Q: What surface does this minibinder cover on its target, a bacterial antitoxin?

Target sequence: MDALTYSYTRQHLTAVMDQVNEDRAPVLVTRQNGKPVVMMSLDDYNALEETAYLLRSPENARRLAASIEQLRRGGGQARELDEGNETPDAD

Starting binder: MSKKLKKAVKKIAKKAKKAVKTVVENDPDYAPEFLKFFAADSFAKILRADMELTGLSPKEDHFPDDIMKAMAEAIELIEEEYKKELKKKKQ

Backbone model:
Amino acid sequence: MDALTYSYTRQHLTAVMDQVNEDRAPVLVTRQNGKPVVMMSLDDYNALEETAYLLRSPENARRLAASIEQLRRGGGQARELDEGNETPDAD
Amino acid sequence: MSKKLKKAVKKIAKKAKKAVKTVVENDPDYAPEFLKFFAADSFAKILRADMELTGLSPKEDHFPDDIMKAMAEAIELIEEEYKKELKKKKQ
Repeated sequence: MDALTYSYTRQHLTAVMDQVNEDRAPVLVTRQNGKPVVMMSLDDYNALEETAYLLRSPENARRLAASIEQLRRGGGQARELDEGNETPDAD
Repeated sequence: MSKKLKKAVKKIAKKAKKAVKTVVENDPDYAPEFLKFFAADSFAKILRADMELTGLSPKEDHFPDDIMKAMAEAIELIEEEYKKELKKKKQ
């Protein structure tokens, strides 16, 4: 859904621009022989910049990393994975 | 975590499943960079959901634990979907 080809985007540019604004969701635009590009609304770009600024705080960055580590160590993994489903990383 | 933040994380999880599958199948070399962007965009969505509920922007010294937990969950969901899609390609 959020990844579109160059050809589709070219043919439907107005609709794609309306989609990114109405859905508040960026799209990935892919090409056969080129690097992909992200299209996002100006409002979402401004929100992303503000969020990045807030997370530059060393205290917020440290707390986020700690929360991720807590989840990975089994705070949430052990509970979810033992509820009758196999682990998804079984090879 | 508030009902609004839980709804935002569920929405991110649905979009992550689709986005990860599309990128790994069509542009595997660019998947890591796209997923970094997708995570950052997801953080902005989480903060917007909290602002809509409280009417307040987070401050550095008031960044709530609920927001940190939601951001960590979004990262883990994206990484889990990425690992799952990589296992499919190994087979």

A: It covers a patch of strands and loops, then follows a helical stretch where hydrophobic side chains lie among charged ones. All structures and binding effects here are computed predictions, not laboratory measurements.

Q: What happens on changing the binder's phenylalanine 37 to lysine and methionine 68 to leucine?

A: Predicted binding is reduced, and no reliable complex emerges. Phe37 originally rests against target Pro26, Val38, Met40 and Leu48. A charge probably suits that greasy patch poorly, though losing Met68 may also matter.

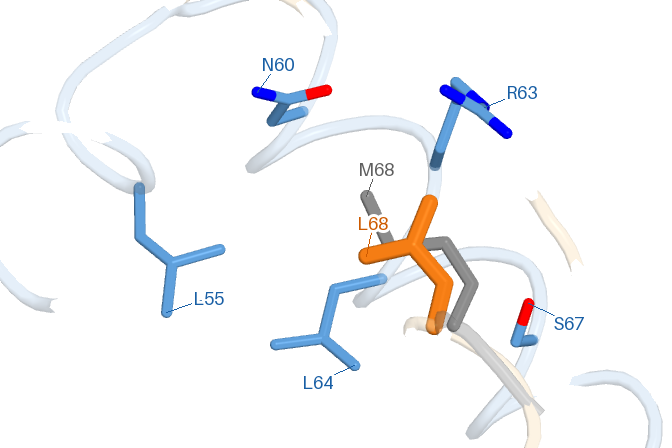
Methionine 68 to leucine, overlaid on the earlier pose near target Arg63 and Leu64, with the old side chain gray, the new orange and target residues blue. In every panel, a dashed line is a polar contact in that particular model; a bond that most other predictions lack is treated as absent in the text.

Q: And phenylalanine 34 to tyrosine, phenylalanine 43 to aspartate, alanine 44 to serine and leucine 47 to lysine?

A: This candidate is expected to be a weaker binder, with no dependable placement. The original residues meet target Leu28, Ala47, Thr51, Leu55 and Leu64, a largely nonpolar surface that plausibly disfavors so much added polarity.

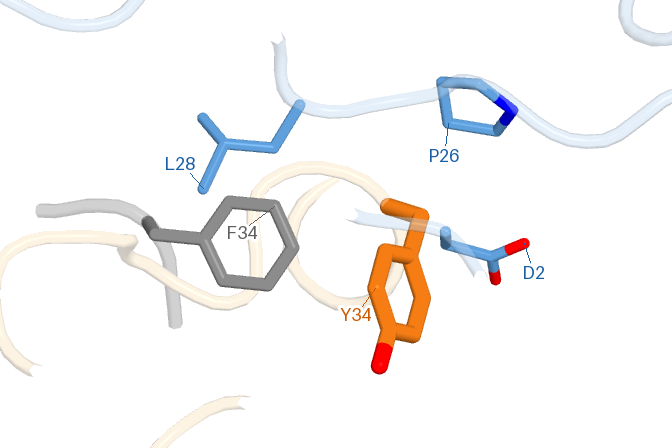
Phenylalanine 34 to tyrosine, overlaid on the earlier pose near target Leu28.

Q: What about phenylalanine 37 to tryptophan, glutamate 60 to proline, glutamate 80 to aspartate and lysine 87 to isoleucine?

A: Predicted affinity is lower, and the binder's position is uncertain. Of these residues only Phe37 has substantial target contact. Tryptophan may crowd its site, or proline may distort the binder's loop.

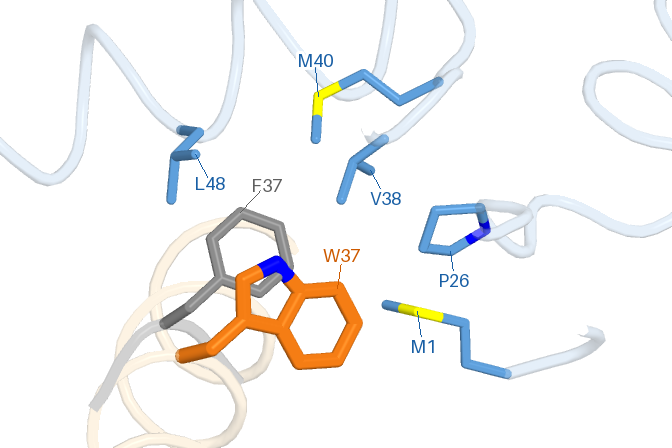
Phenylalanine 37 to tryptophan, near target Val38 and Met40.

Q: Aspartate 41 to leucine, with aspartate 61 to tyrosine?

A: Predicted binding is improved, making this the current lead. Leu41 keeps aspartate's contact with target Pro26 and adds Asp44 and Leu48, while Tyr61 reaches target Leu54 from a previously idle position. Extra packing and removing an acid near target Asp44 could both help.

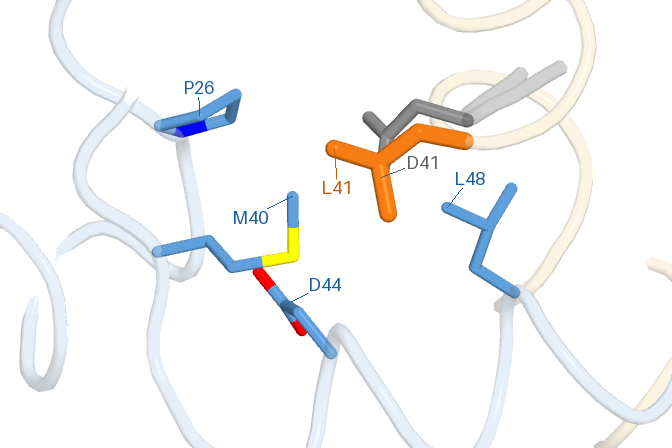
Aspartate 41 to leucine, near target Pro26, Asp44 and Leu48.

Q: How about phenylalanine 37 to leucine, arginine 48 to histidine, proline 58 to methionine and lysine 59 to tryptophan?

A: Together they are predicted to weaken binding. The smaller Leu37 loses target Leu48, and His48 replaces salt bridges to target Asp43 and Glu50 with a hydrogen bond to Glu50. Met58 gains contact with that glutamate, apparently without compensating.

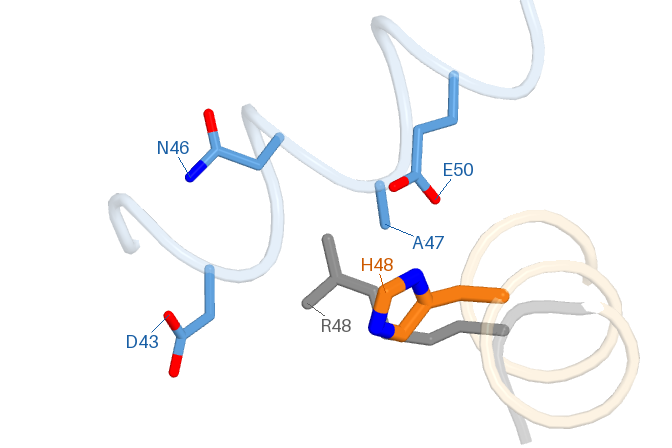
Arginine 48 to histidine, near target Asp43 and Glu50.

Q: Methionine 1 to arginine, with alanine 44 to isoleucine?

A: Predicted affinity is far lower, with no convincing complex. Binder Met1 has no stable target contact, whereas Ala44 sits against target Ala47, so crowding by the branched isoleucine is the likelier cause.

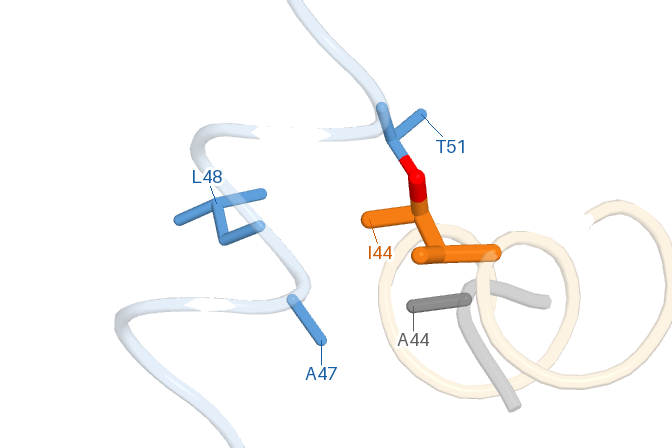
Alanine 44 to isoleucine, near target Ala47, Leu48 and Thr51.

Q: What of lysine 15 to glutamine, phenylalanine 34 to leucine, lysine 36 to leucine and isoleucine 75 to leucine?

A: Predicted binding is reduced. Phe34 lies against target Met1, Leu28 and Val38, but Leu34 only grazes the latter two, and position 75 loses target Leu64. Thinner packing may outweigh new polar contacts from the binder's first helix.

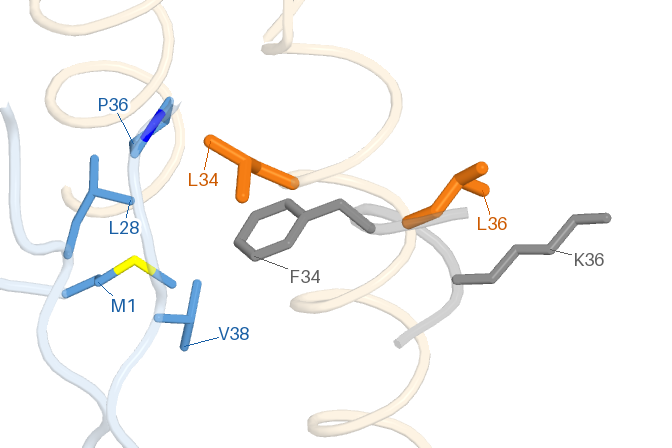
Phenylalanine 34 to leucine and lysine 36 to leucine, near target Leu28 and Val38.

Q: Arginine 48 to phenylalanine, with methionine 51 to lysine?

A: The candidate is expected to be a weaker binder. Phe48 still touches target Ala47 but cannot form arginine's salt bridges to Asp43 and Glu50, a likely cost. Lys51 also loses methionine's faint contact with target Glu50 and Leu54.

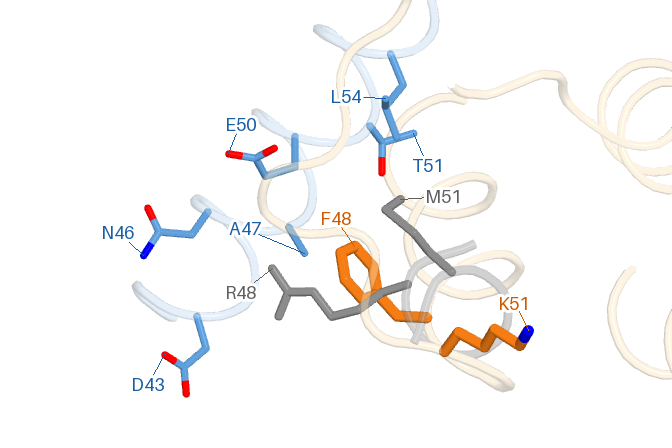
Arginine 48 to phenylalanine and methionine 51 to lysine, near target Asp43, Glu50 and Leu54.

Q: And methionine 1 to lysine, with alanine 72 to leucine?

A: Predicted affinity is lower. Leu72 adds target Leu71 to alanine's contacts with Ser67 and Ile68, while Lys1 stays off the interface. However, the binder shifts and its Leu47 leaves target Thr51, which may offset the gain.

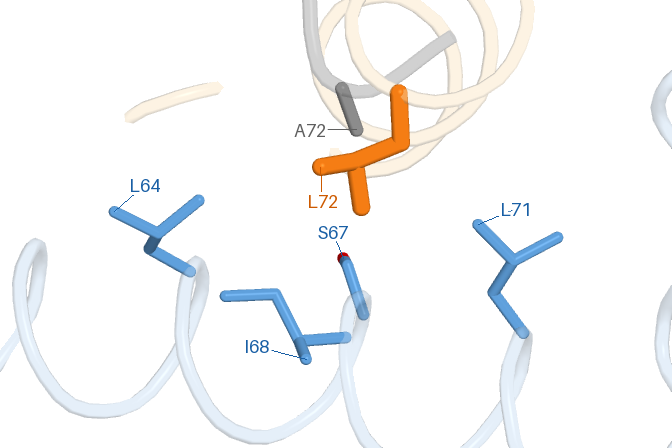
Alanine 72 to leucine, near target Ser67, Ile68 and Leu71.

Q: Phenylalanine 38 to isoleucine, with histidine 62 to isoleucine?

A: Predicted affinity is far higher, and this becomes the current lead. His62 only brushes target Arg63, whereas Ile62 nestles against Glu59 and Arg63, probably along their hydrocarbon stems. Position 38 releases target Met1, which binder Ala19 and Thr22 take up as the binder shifts. Either change could contribute.

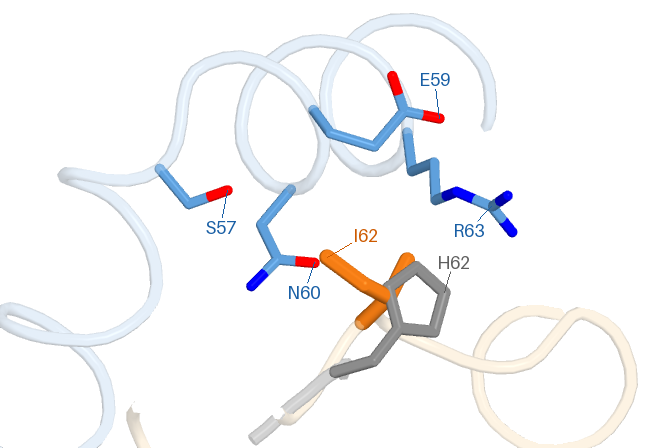
Histidine 62 to isoleucine, near target Glu59 and Arg63.

Q: What about aspartate 27 to alanine, phenylalanine 34 to leucine, phenylalanine 43 to isoleucine and methionine 68 to glutamine?

A: These are predicted to strengthen binding, and all enter the current lead. Gln68 trades methionine's contact with target Leu64 for Arg63 and adds a hydrogen bond to Ser67. The other three positions lose packing, but binder Phe63 and Ala72 gain some, so the benefit may be collective.

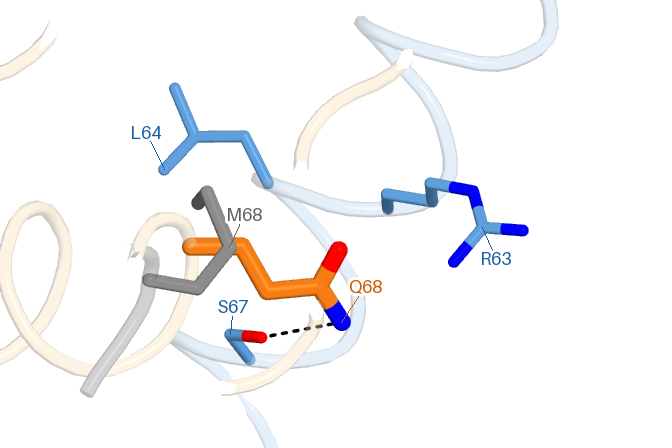
Methionine 68 to glutamine, near target Arg63, Leu64 and Ser67.

Q: Alanine 44 to tyrosine, with lysine 45 to glutamate?

A: Predicted binding is sharply reduced. Glu45 forfeits lysine's salt bridge to target Asp44 and hydrogen bond to the Arg24 backbone. Tyr44 hydrogen bonds to target Asp44, but its bulk may disturb binder Arg48, which loses its bridge to target Glu50.

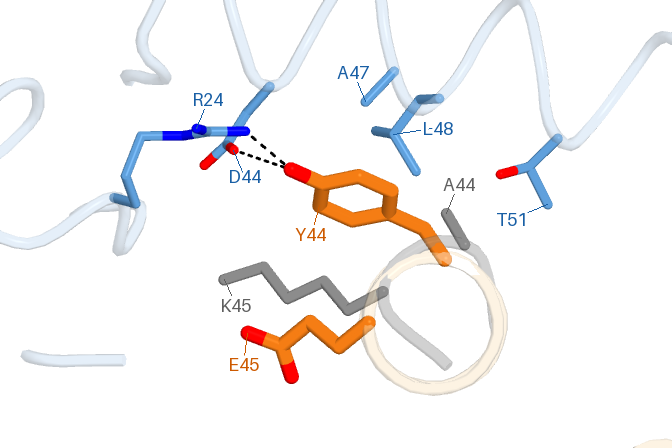
Alanine 44 to tyrosine and lysine 45 to glutamate, near target Arg24, Asp44 and Ala47.

Q: How about isoleucine 62 to histidine and glutamate 73 to lysine?

A: This is expected to be a much weaker binder. Position 62 loses target Glu59 and Arg63, position 73 loses target Leu71, and the binder loop's backbone hydrogen bonds to target Asn60 disappear. Ile62 may help hold that loop in place.

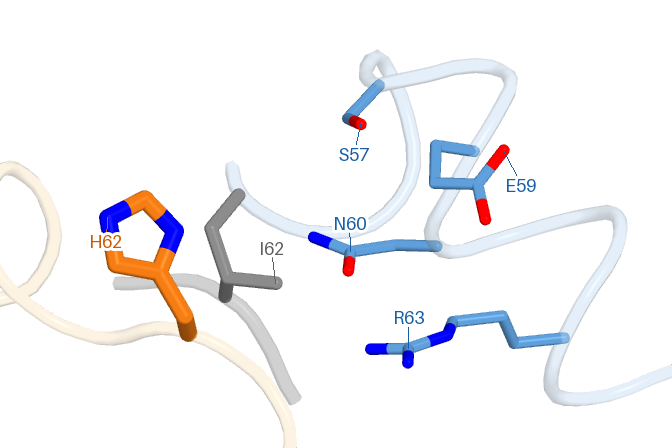
Isoleucine 62 to histidine, near target Glu59, Asn60 and Arg63.

Q: Isoleucine 43 to valine, with alanine 72 to leucine?

A: Predicted binding is essentially unchanged, so the current lead stays. Either residue at 43 merely skims target Thr51. Leu72 again reaches target Leu71, but binder Met71, Ile75 and Glu76 lose packing, suggesting an even trade.

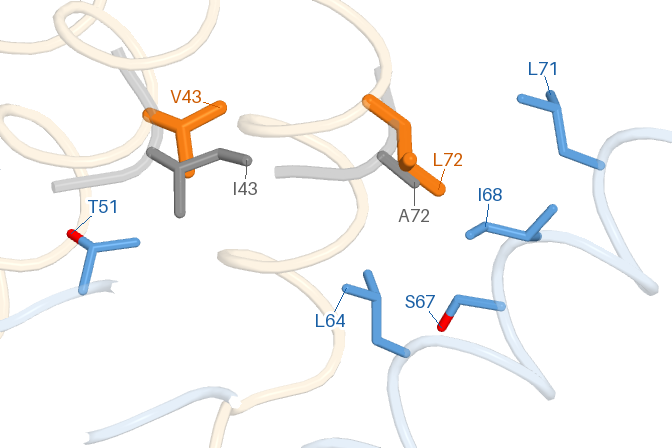
Alanine 72 to leucine and isoleucine 43 to valine, near target Thr51, Ile68 and Leu71.

Q: And leucine 41 to glutamine, with leucine 47 to asparagine?

A: Predicted affinity is much lower. Gln41 hydrogen bonds to target Asp44 but gives up Leu48, and Asn47 scarcely reaches target Thr51 and Leu54, which leucine covers. The amides seem poor substitutes for hydrophobic packing.

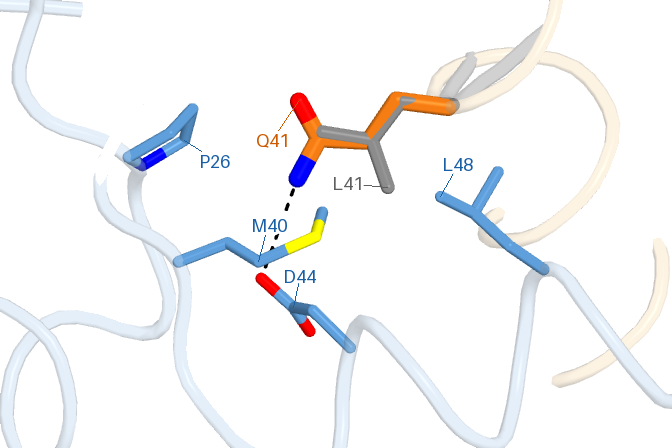
Leucine 41 to glutamine, near target Pro26, Asp44 and Leu48.

Q: Leucine 47 to tyrosine, with glutamate 80 to phenylalanine?

A: The pair is predicted to weaken binding. Tyr47 keeps leucine's contacts and adds hydrogen bonds to target Ala47 and Thr51, yet binder Ala44 and Met51 lose packing, perhaps displaced by the ring. Position 80 has no stable target contact either way.

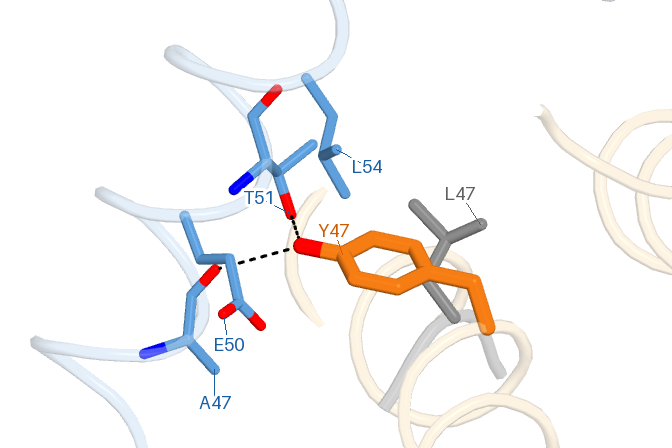
Leucine 47 to tyrosine, near target Ala47, Thr51 and Leu54.

Q: What about leucine 41 to asparagine and isoleucine 62 to glutamate?

A: Predicted binding is greatly reduced. Asn41 only grazes leucine's target partners Pro26, Asp44 and Leu48. Glu62 loses target Glu59 and Arg63, possibly repelled by the former, and the loop's hydrogen bonds to target Asn60 vanish again.

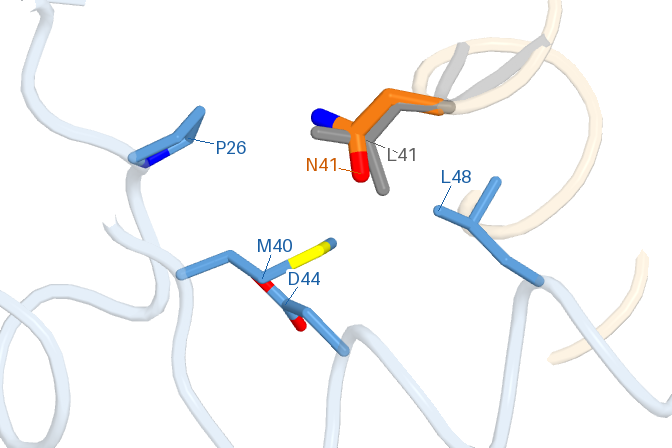
Leucine 41 to asparagine, near target Pro26, Asp44 and Leu48.

Q: Which candidate is best overall?

A: The current lead, carrying Ala27, Leu34, Ile38, Leu41, Ile43, Tyr61, Ile62 and Gln68. Its interface is confidently modelled, and its predicted affinity is far higher than the starting binder's.

Final binder: MSKKLKKAVKKIAKKAKKAVKTVVENAPDYAPELLKFIAALSIAKILRADMELTGLSPKEYIFPDDIQKAMAEAIELIEEEYKKELKKKKQ

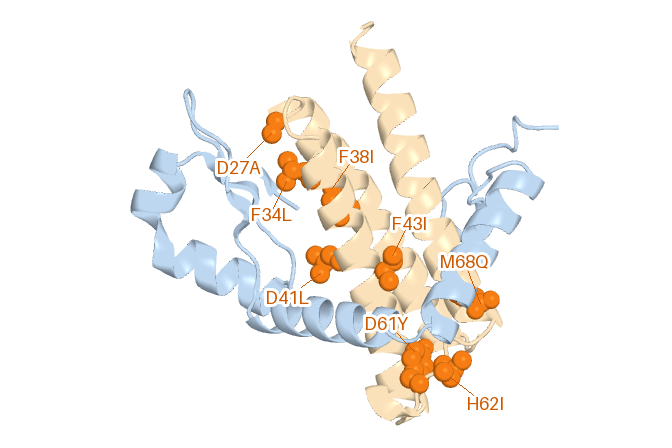
The final complex, with the target pale blue, the binder pale orange and changed side chains as orange spheres.

Q: So what does this target want from a binder?

A: The predictions favor a hydrophobic second helix: Phe37 against target Pro26, Val38 and Met40, Leu41 against target Pro26 and Leu48, and Leu47 against target Thr51 and Leu54. Alongside, they favor a small Ala44, with positive Lys45 and Arg48 facing target Asp44 and Glu50.

In the binder's loop, they favor aromatic Tyr61 and Phe63 around target Leu54, and nonpolar Ile62 against target Glu59 and Arg63. The third helix adds polar partners, Gln68 for target Ser67, and Asp65 and Glu76 for target Arg63 and Arg72.

They disfavor polar replacements at binder positions 37, 41, 47 and 62, extra bulk at 37, 44 and 47, and losing positive charge at 45 or 48. Because the changes come in groups, each single-position preference remains an inference.